Designing a nanobody against a Puia dinghuensis T9SS domain

A tryptophan, the only one in the target sequence, sat in the middle of the site, on a strand that ran from hydrophobic residues to a lysine and a glutamate. The target was the T9SS C-terminal target domain-containing protein from Puia dinghuensis, or possibly one domain of it. All structures and binding effects here were model predictions, and experiments might show something different.

The target sequence was: MVTVYPNPFYNTISVSAAETFTHLILTSEQGVALWAKEYPGGITNTQIPVSGLPQGLYYLTIDGVTFKLLKN

The starting nanobody was: QVQLVESGGGLVQTGDSLRLSCAASGRTFDISAMGWFRQAPGKERELVAAIFLGIGSTYYADFAKGRFTISRDNAKNMLYLRMSSLKPEDTAVYYCAAGREGGFIDREGEYDYWGQGTQVTVSS

Folding the sequences together gives this model.
Amino acid sequence: MVTVYPNPFYNTISVSAAETFTHLILTSEQGVALWAKEYPGGITNTQIPVSGLPQGLYYLTIDGVTFKLLKN
Amino acid sequence: QVQLVESGGGLVQTGDSLRLSCAASGRTFDISAMGWFRQAPGKERELVAAIFLGIGSTYYADFAKGRFTISRDNAKNMLYLRMSSLKPEDTAVYYCAAGREGGFIDREGEYDYWGQGTQVTVSS
Repeated sequence: MVTVYPNPFYNTISVSAAETFTHLILTSEQGVALWAKEYPGGITNTQIPVSGLPQGLYYLTIDGVTFKLLKN
Repeated sequence: QVQLVESGGGLVQTGDSLRLSCAASGRTFDISAMGWFRQAPGKERELVAAIFLGIGSTYYADFAKGRFTISRDNAKNMLYLRMSSLKPEDTAVYYCAAGREGGFIDREGEYDYWGQGTQVTVSS
């Protein structure tokens, strides 16, 4: 189970999971990859600093699973 | 401990094409992104195009879309920028850059290693 919060988000997206994940990709509404990070060996908790993004819709993909998020 | 060496710059005419090359050497196995930045006289350095190496996704600045193509040859540790339909406003020093940690692809501070730059001059 992966939890992504808050939604809507402001300056930070938090990711918490019961199992490890290794790849995070943030994409624009148009599907353009804007931010990505890899964690070799895997992690279960991280925070993504996203200040400076325009308001709108974004997608966060975590090891192939995609979450729709709103930036305020 | 990554060295980046650009080549392929020069003086060209408006409308010409030019390919820039960046040879990467050293401890390159954990580089997560590479990109091209440019700096014109009196302006701040700005992203041209970049690649997330792990996923292969590319990013282009608005002025580059449709005219420039970034690509990578993983076997040779080479990064390329093919520039077409060049204009005088493309005149700048072009820098190859590489980053280890990931992050926002268009932010200069996400890149740890930089080449010395190659001059591109586009005359009318």

Numbering ran sequentially along each chain, with no antibody scheme. In the binder's CDR2, F52 lay against target A33, L34, W35 and A36, while I55 met target I25 and Y59 met target V32 and L34. In CDR3, G103 and I105 made backbone-to-backbone hydrogen bonds with target A36 and L34, respectively. Between them, F104 nestled against target L34, W35, V50 and L53, and binder R107 bonded to the backbone of target S51. Each trial mutated the best binder so far, the baseline.

Trial 1, F29S/S32A/E101D, ranked lower than the starting design. Binder positions 29 and 32 had no steady contact before or after, and 101 still only grazed target K37. Yet the pose shifted: CDR2 gained contacts with target H23 and E38, while binder F52 left target A33, L34 and W35. That lost packing may have been the cost.

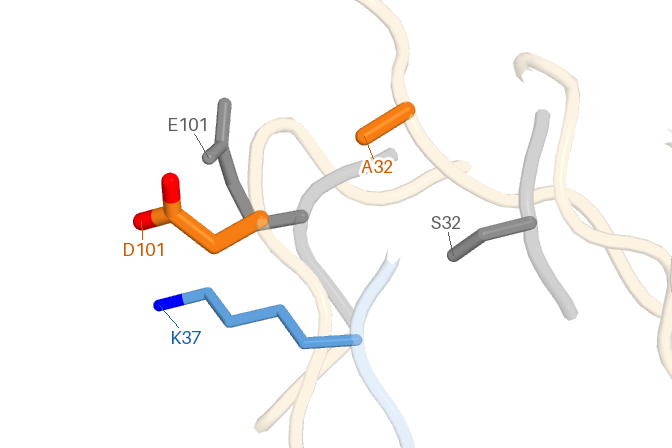
E101D and S32A are shown with target K37, with old side chains gray, new ones orange and target residues blue. In every panel, a dashed line is a polar contact in that particular model; a bond that most other predictions lack is treated as absent in the text.

Trial 2, F52I/S57H/G103N, underperformed badly in silico. No reliable pose emerged, so the new contacts were unknown. Removing the ring at binder position 52 or crowding the backbone bond at 103 could each have hurt.

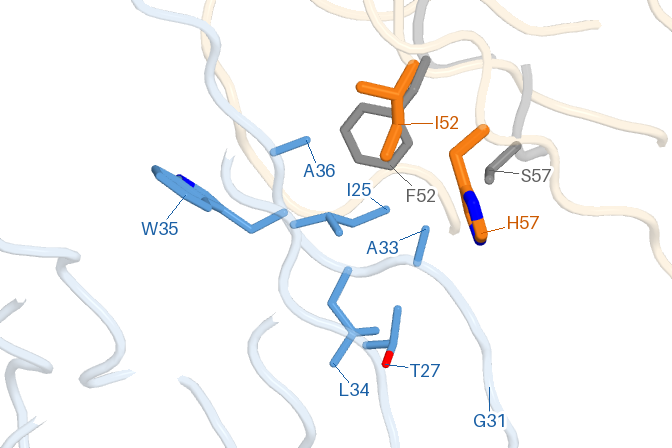
F52I and S57H appear with target residues including I25, A33, L34, W35 and A36.

In trial 3, G103L/F104V/I105T, the modelled interaction got much weaker. The binder could not be placed with confidence, perhaps because the mutations shrank a broad hydrophobic contact and altered both flanking residues that paired with the target strand.

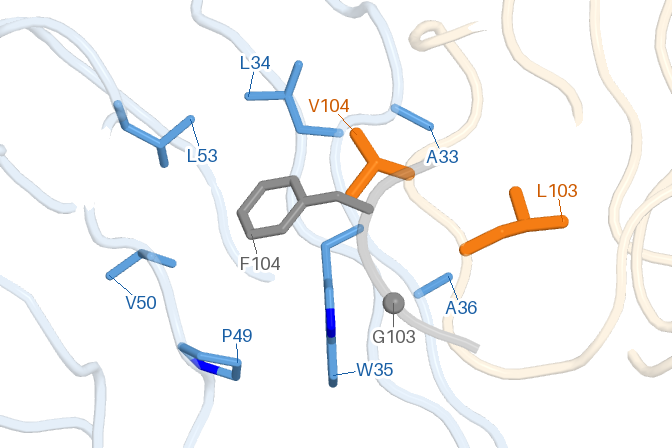
F104V and G103L are drawn with target residues including L34, W35, A36, V50 and L53.

Trial 4, F52V/G103F, ranked far lower, again without a dependable pose. Valine offered much less surface than phenylalanine, and glycine can adopt backbone shapes that other residues resist, so either mutation might have been responsible.

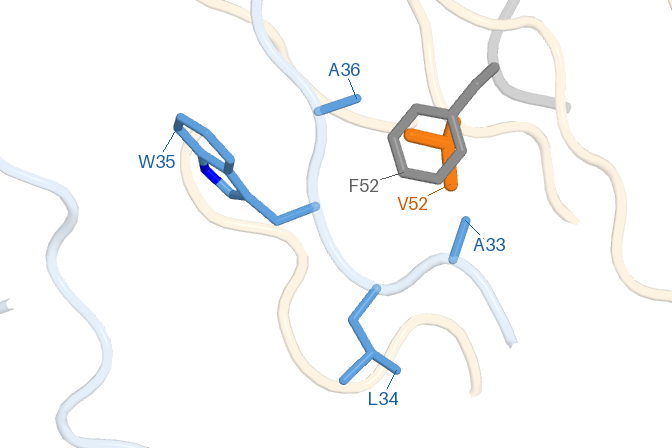
F52V is shown beside target A33, L34, W35 and A36.

Trial 5, F52W/E101D/G109E, was predicted to be beneficial and became the baseline. Binder W52 still packed against target A33, W35 and A36, though no longer L34, and added a hydrogen bond to the backbone of A33. Tryptophan has a ring NH to donate, which phenylalanine lacks. With binder D101 only brushing target K37 and binder E109 making no lasting contact, W52 was the likeliest contributor, though it was not tested alone.

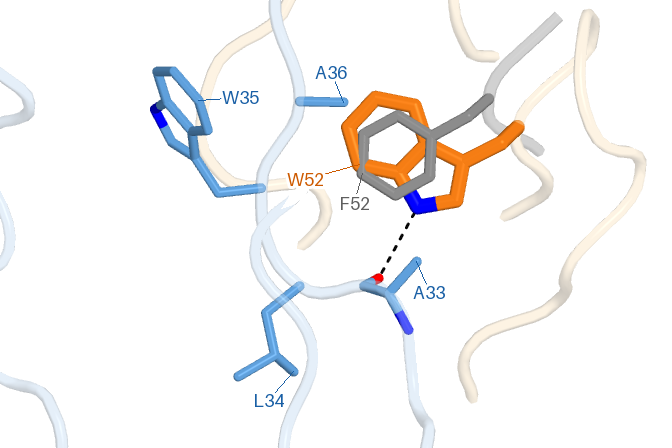
F52W appears alongside target A33, L34, W35 and A36.

Trial 6, R100G, was predicted to be neutral and was not kept. Neither residue had a steady contact with the target, which probably explained why losing a long, charged side chain mattered so little.

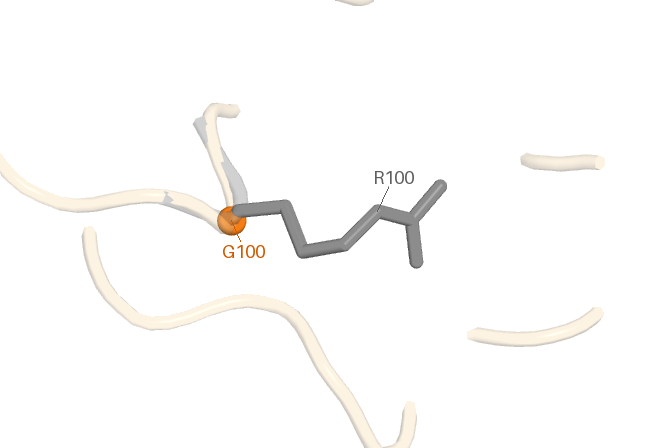
R100G is shown with no target residue near enough to draw.

With trial 7, G54R, the modelled interaction got stronger, and the mutation was carried forward. The glycine had made no stable contact, whereas arginine lay against target E38 and formed a salt bridge with it. A long, positive side chain apparently suited this acidic end of the strand.

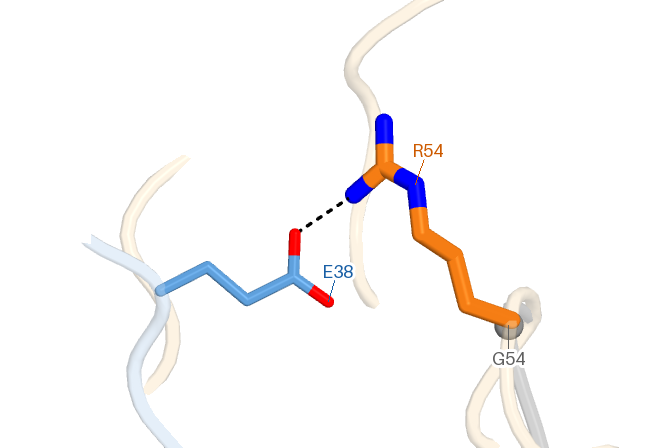
G54R is drawn with target E38.

Trial 8, I105F, was predicted to be strongly deleterious. The backbone bond to target L34 survived, but the side chain's packing moved from L34 to A33. Binder W52 lost both its hydrogen bond and its packing with that alanine, and binder Y59 lost target L34. The new ring seemed to compete with its own neighbor for space.

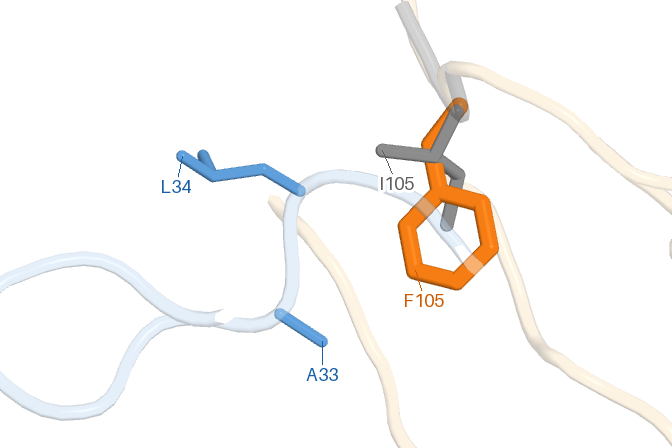
I105F is shown next to target A33 and L34.

Trial 9, F104L, ranked far lower than the baseline. Leucine retained target L34, V50 and L53 but lost W35, and the backbone bond between binder G103 and target A36 disappeared. New contacts from binder W52, G102 and R107 did not compensate. The aromatic ring may have been needed to reach the target's tryptophan and keep the loop aligned.

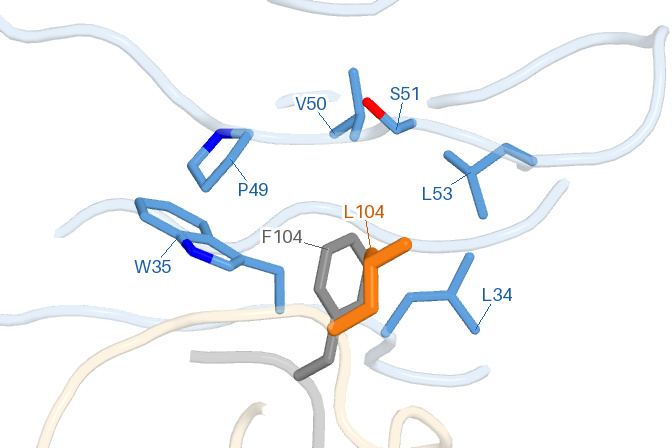
F104L appears among target L34, W35, P49, V50, S51 and L53.

Trial 10, W52F/G102S/R107Y, underperformed by a wide margin in silico and gave no trustworthy pose. It replaced the side chains that had bonded to the backbone of target A33 and S51, along with a glycine close to the strand. Their separate effects could not be told apart.

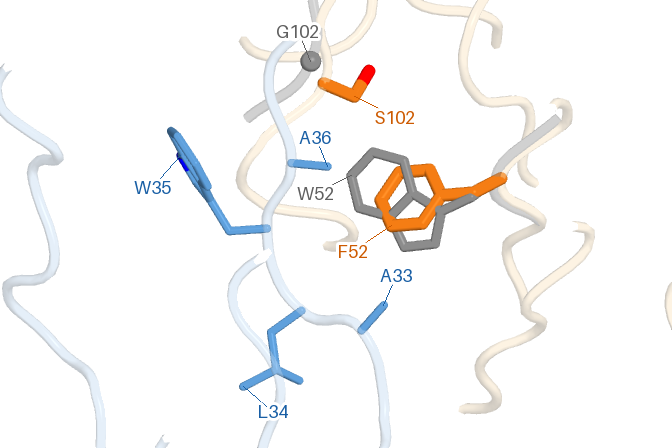
W52F and G102S are laid onto the earlier design's pose, with target A33, L34, W35 and A36.

For trial 11, R54H/D101I/G103Y, the modelled interaction became far weaker, and the pose was uncertain. Histidine, shorter and mostly uncharged, was unlikely to preserve the salt bridge to target E38, and tyrosine may have obstructed the backbone's approach to target A36.

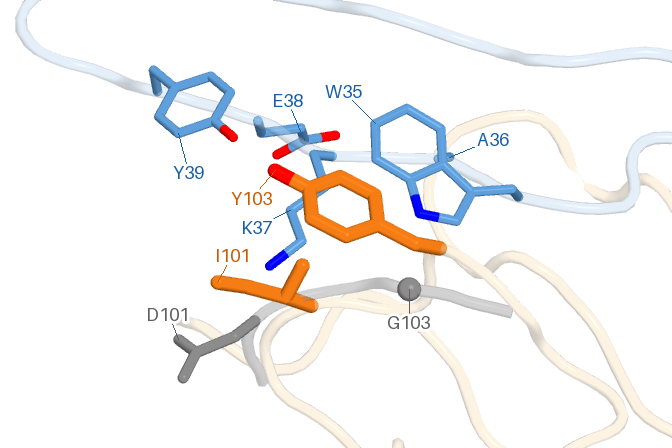
G103Y and D101I are overlaid on the earlier design's pose, with target W35 through Y39.

Trial 12, G99M/F104Y, outperformed the baseline in silico and replaced it. Binder Y104 kept target W35 and L53, gave up L34 and V50, and hydrogen-bonded to the backbone of P49, presumably through its hydroxyl. Binder D101 gained a backbone-to-backbone bond with target E38, and binder R54 moved its packing to target H23 while keeping its salt bridge. Meanwhile, binder Y59 lost target L34, and binder R107 lost target S51. Tyrosine offered the more direct explanation, but M99, though without a steady contact, might have helped shape the loop.

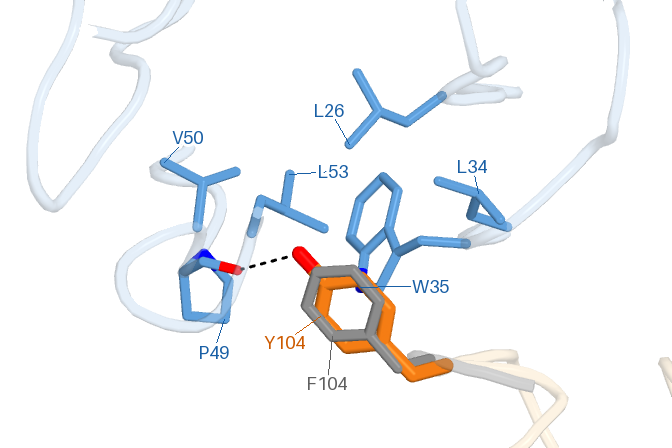
F104Y is drawn among target L26, L34, W35, P49, V50 and L53.

Trial 13, D101S/R107A, ranked about level, so the baseline stood. Binder position 101 lost its backbone bond to target E38, while binder Y104 picked up target L34, possibly an even trade. The arginine had by then only skimmed target G52, so alanine had little contact to lose.

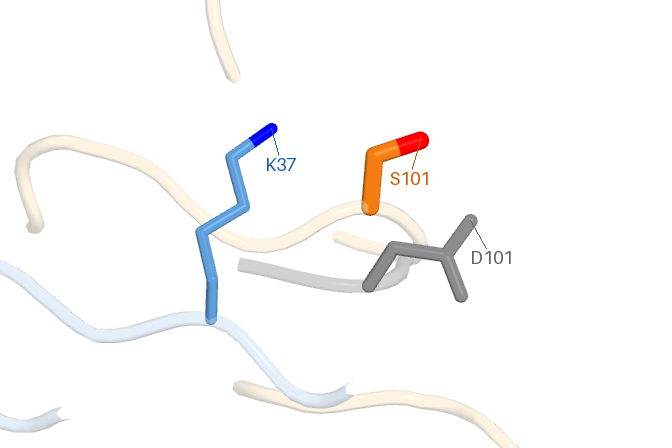
D101S is shown near target K37.

Trial 14, G102N, was predicted to be highly deleterious. Asparagine pressed against target A36 and K37, which glycine had scarcely reached, and binder Y59 and Y104 gained target L34. However, binder R54 left target H23, and binder D101 lost its bond to target E38. Since that bond had been dispensable in the previous trial, crowding or backbone strain seemed a likelier cause.

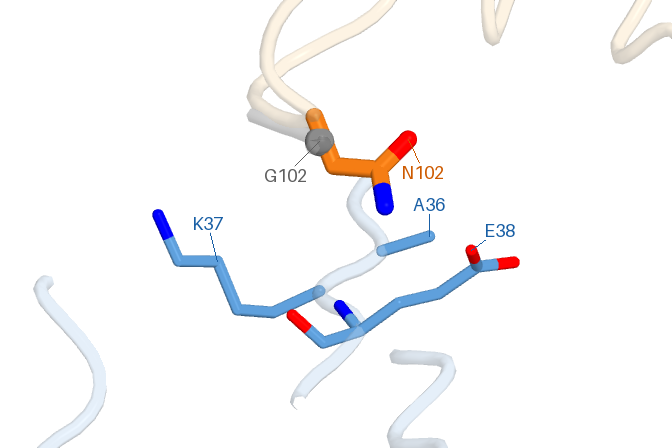
G102N appears with target A36, K37 and E38.

Trial 15, S57R/Y104V/I105L, ranked much lower, with no convincing placement of the binder. Valine could supply neither the ring that had met target W35 nor the hydroxyl for target P49, although the other mutations may also have contributed.

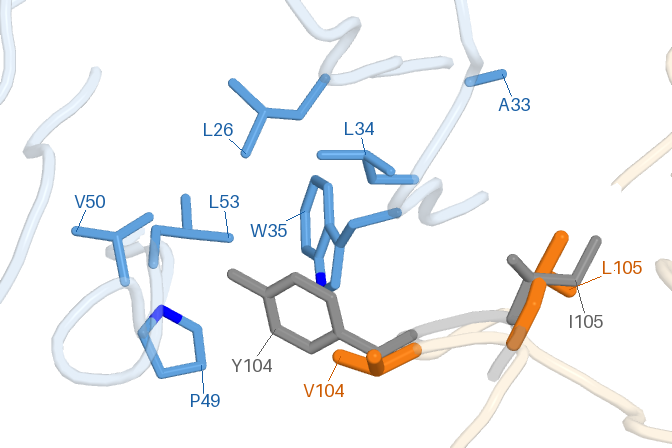
Y104V and I105L are placed on the earlier design's pose, with target residues including L34, W35, P49 and L53.

In trial 16, S57N/Y104L, the modelled interaction got weaker. Binder N57, where serine had made no steady contact, bonded to the backbone of target G31 and A33 and packed against A33. Binder L104 touched target W35 and V50 but lost L53 and the bond to P49. Elsewhere, the contact changes of trial 12 were reversed. Losing the tyrosine probably outweighed the gains, even with target W35 still in reach.

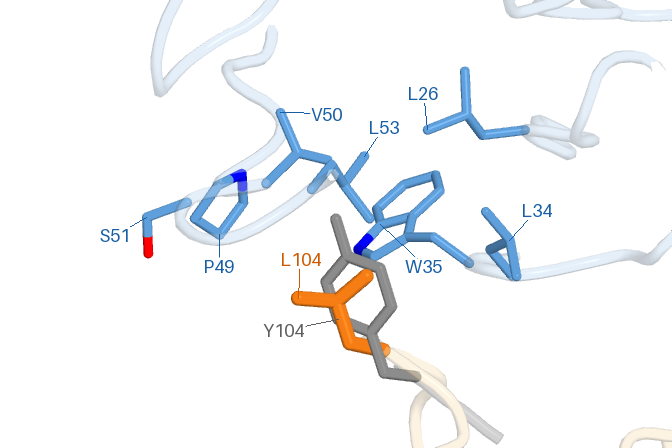
Y104L is shown with target residues including L34, W35, P49, V50 and L53.

The best design was therefore that of trial 12, carrying F52W/G54R/G99M/E101D/F104Y/G109E. It ranked far higher than the start, and its interface was predicted with confidence.

Its sequence was: QVQLVESGGGLVQTGDSLRLSCAASGRTFDISAMGWFRQAPGKERELVAAIWLRIGSTYYADFAKGRFTISRDNAKNMLYLRMSSLKPEDTAVYYCAAMRDGGYIDREEEYDYWGQGTQVTVSS

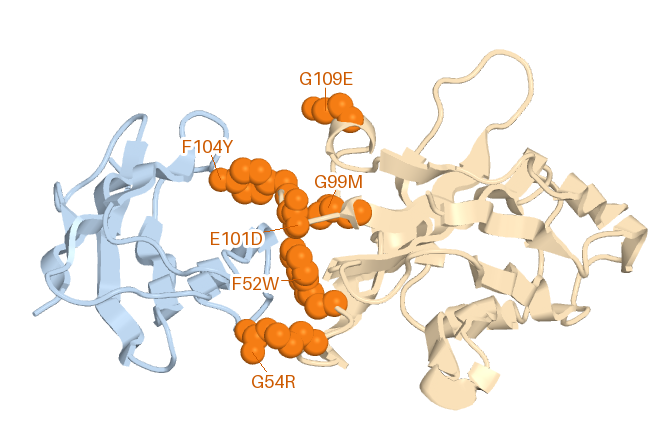
The final complex is shown with the target pale blue, the binder pale orange and side chains that differ from the start as orange spheres.

Overall, the predictions favored a binder that paired its CDR3 backbone with target L34, A36 and E38 and set aromatic rings against target W35. The preferred rings also donated hydrogen bonds: tryptophan at binder position 52, to target A33, and tyrosine at 104, to target P49. Arginine at binder position 54 complemented target E38, and isoleucine at 105 fitted against target L34. Binder I55 and Y59 added packing but were never varied, while R100, D101 and R107 tolerated some smaller replacements.

The predictions disfavored aliphatic residues at binder position 104, phenylalanine at 105 and a side chain at 102. Replacing binder G103 or removing the ring at 52 also ranked poorly, though only tried in combination. The favored pattern was a pair of glycines close to the target strand, hydrogen-bonding aromatics around its tryptophan, and a positive charge beside its glutamate.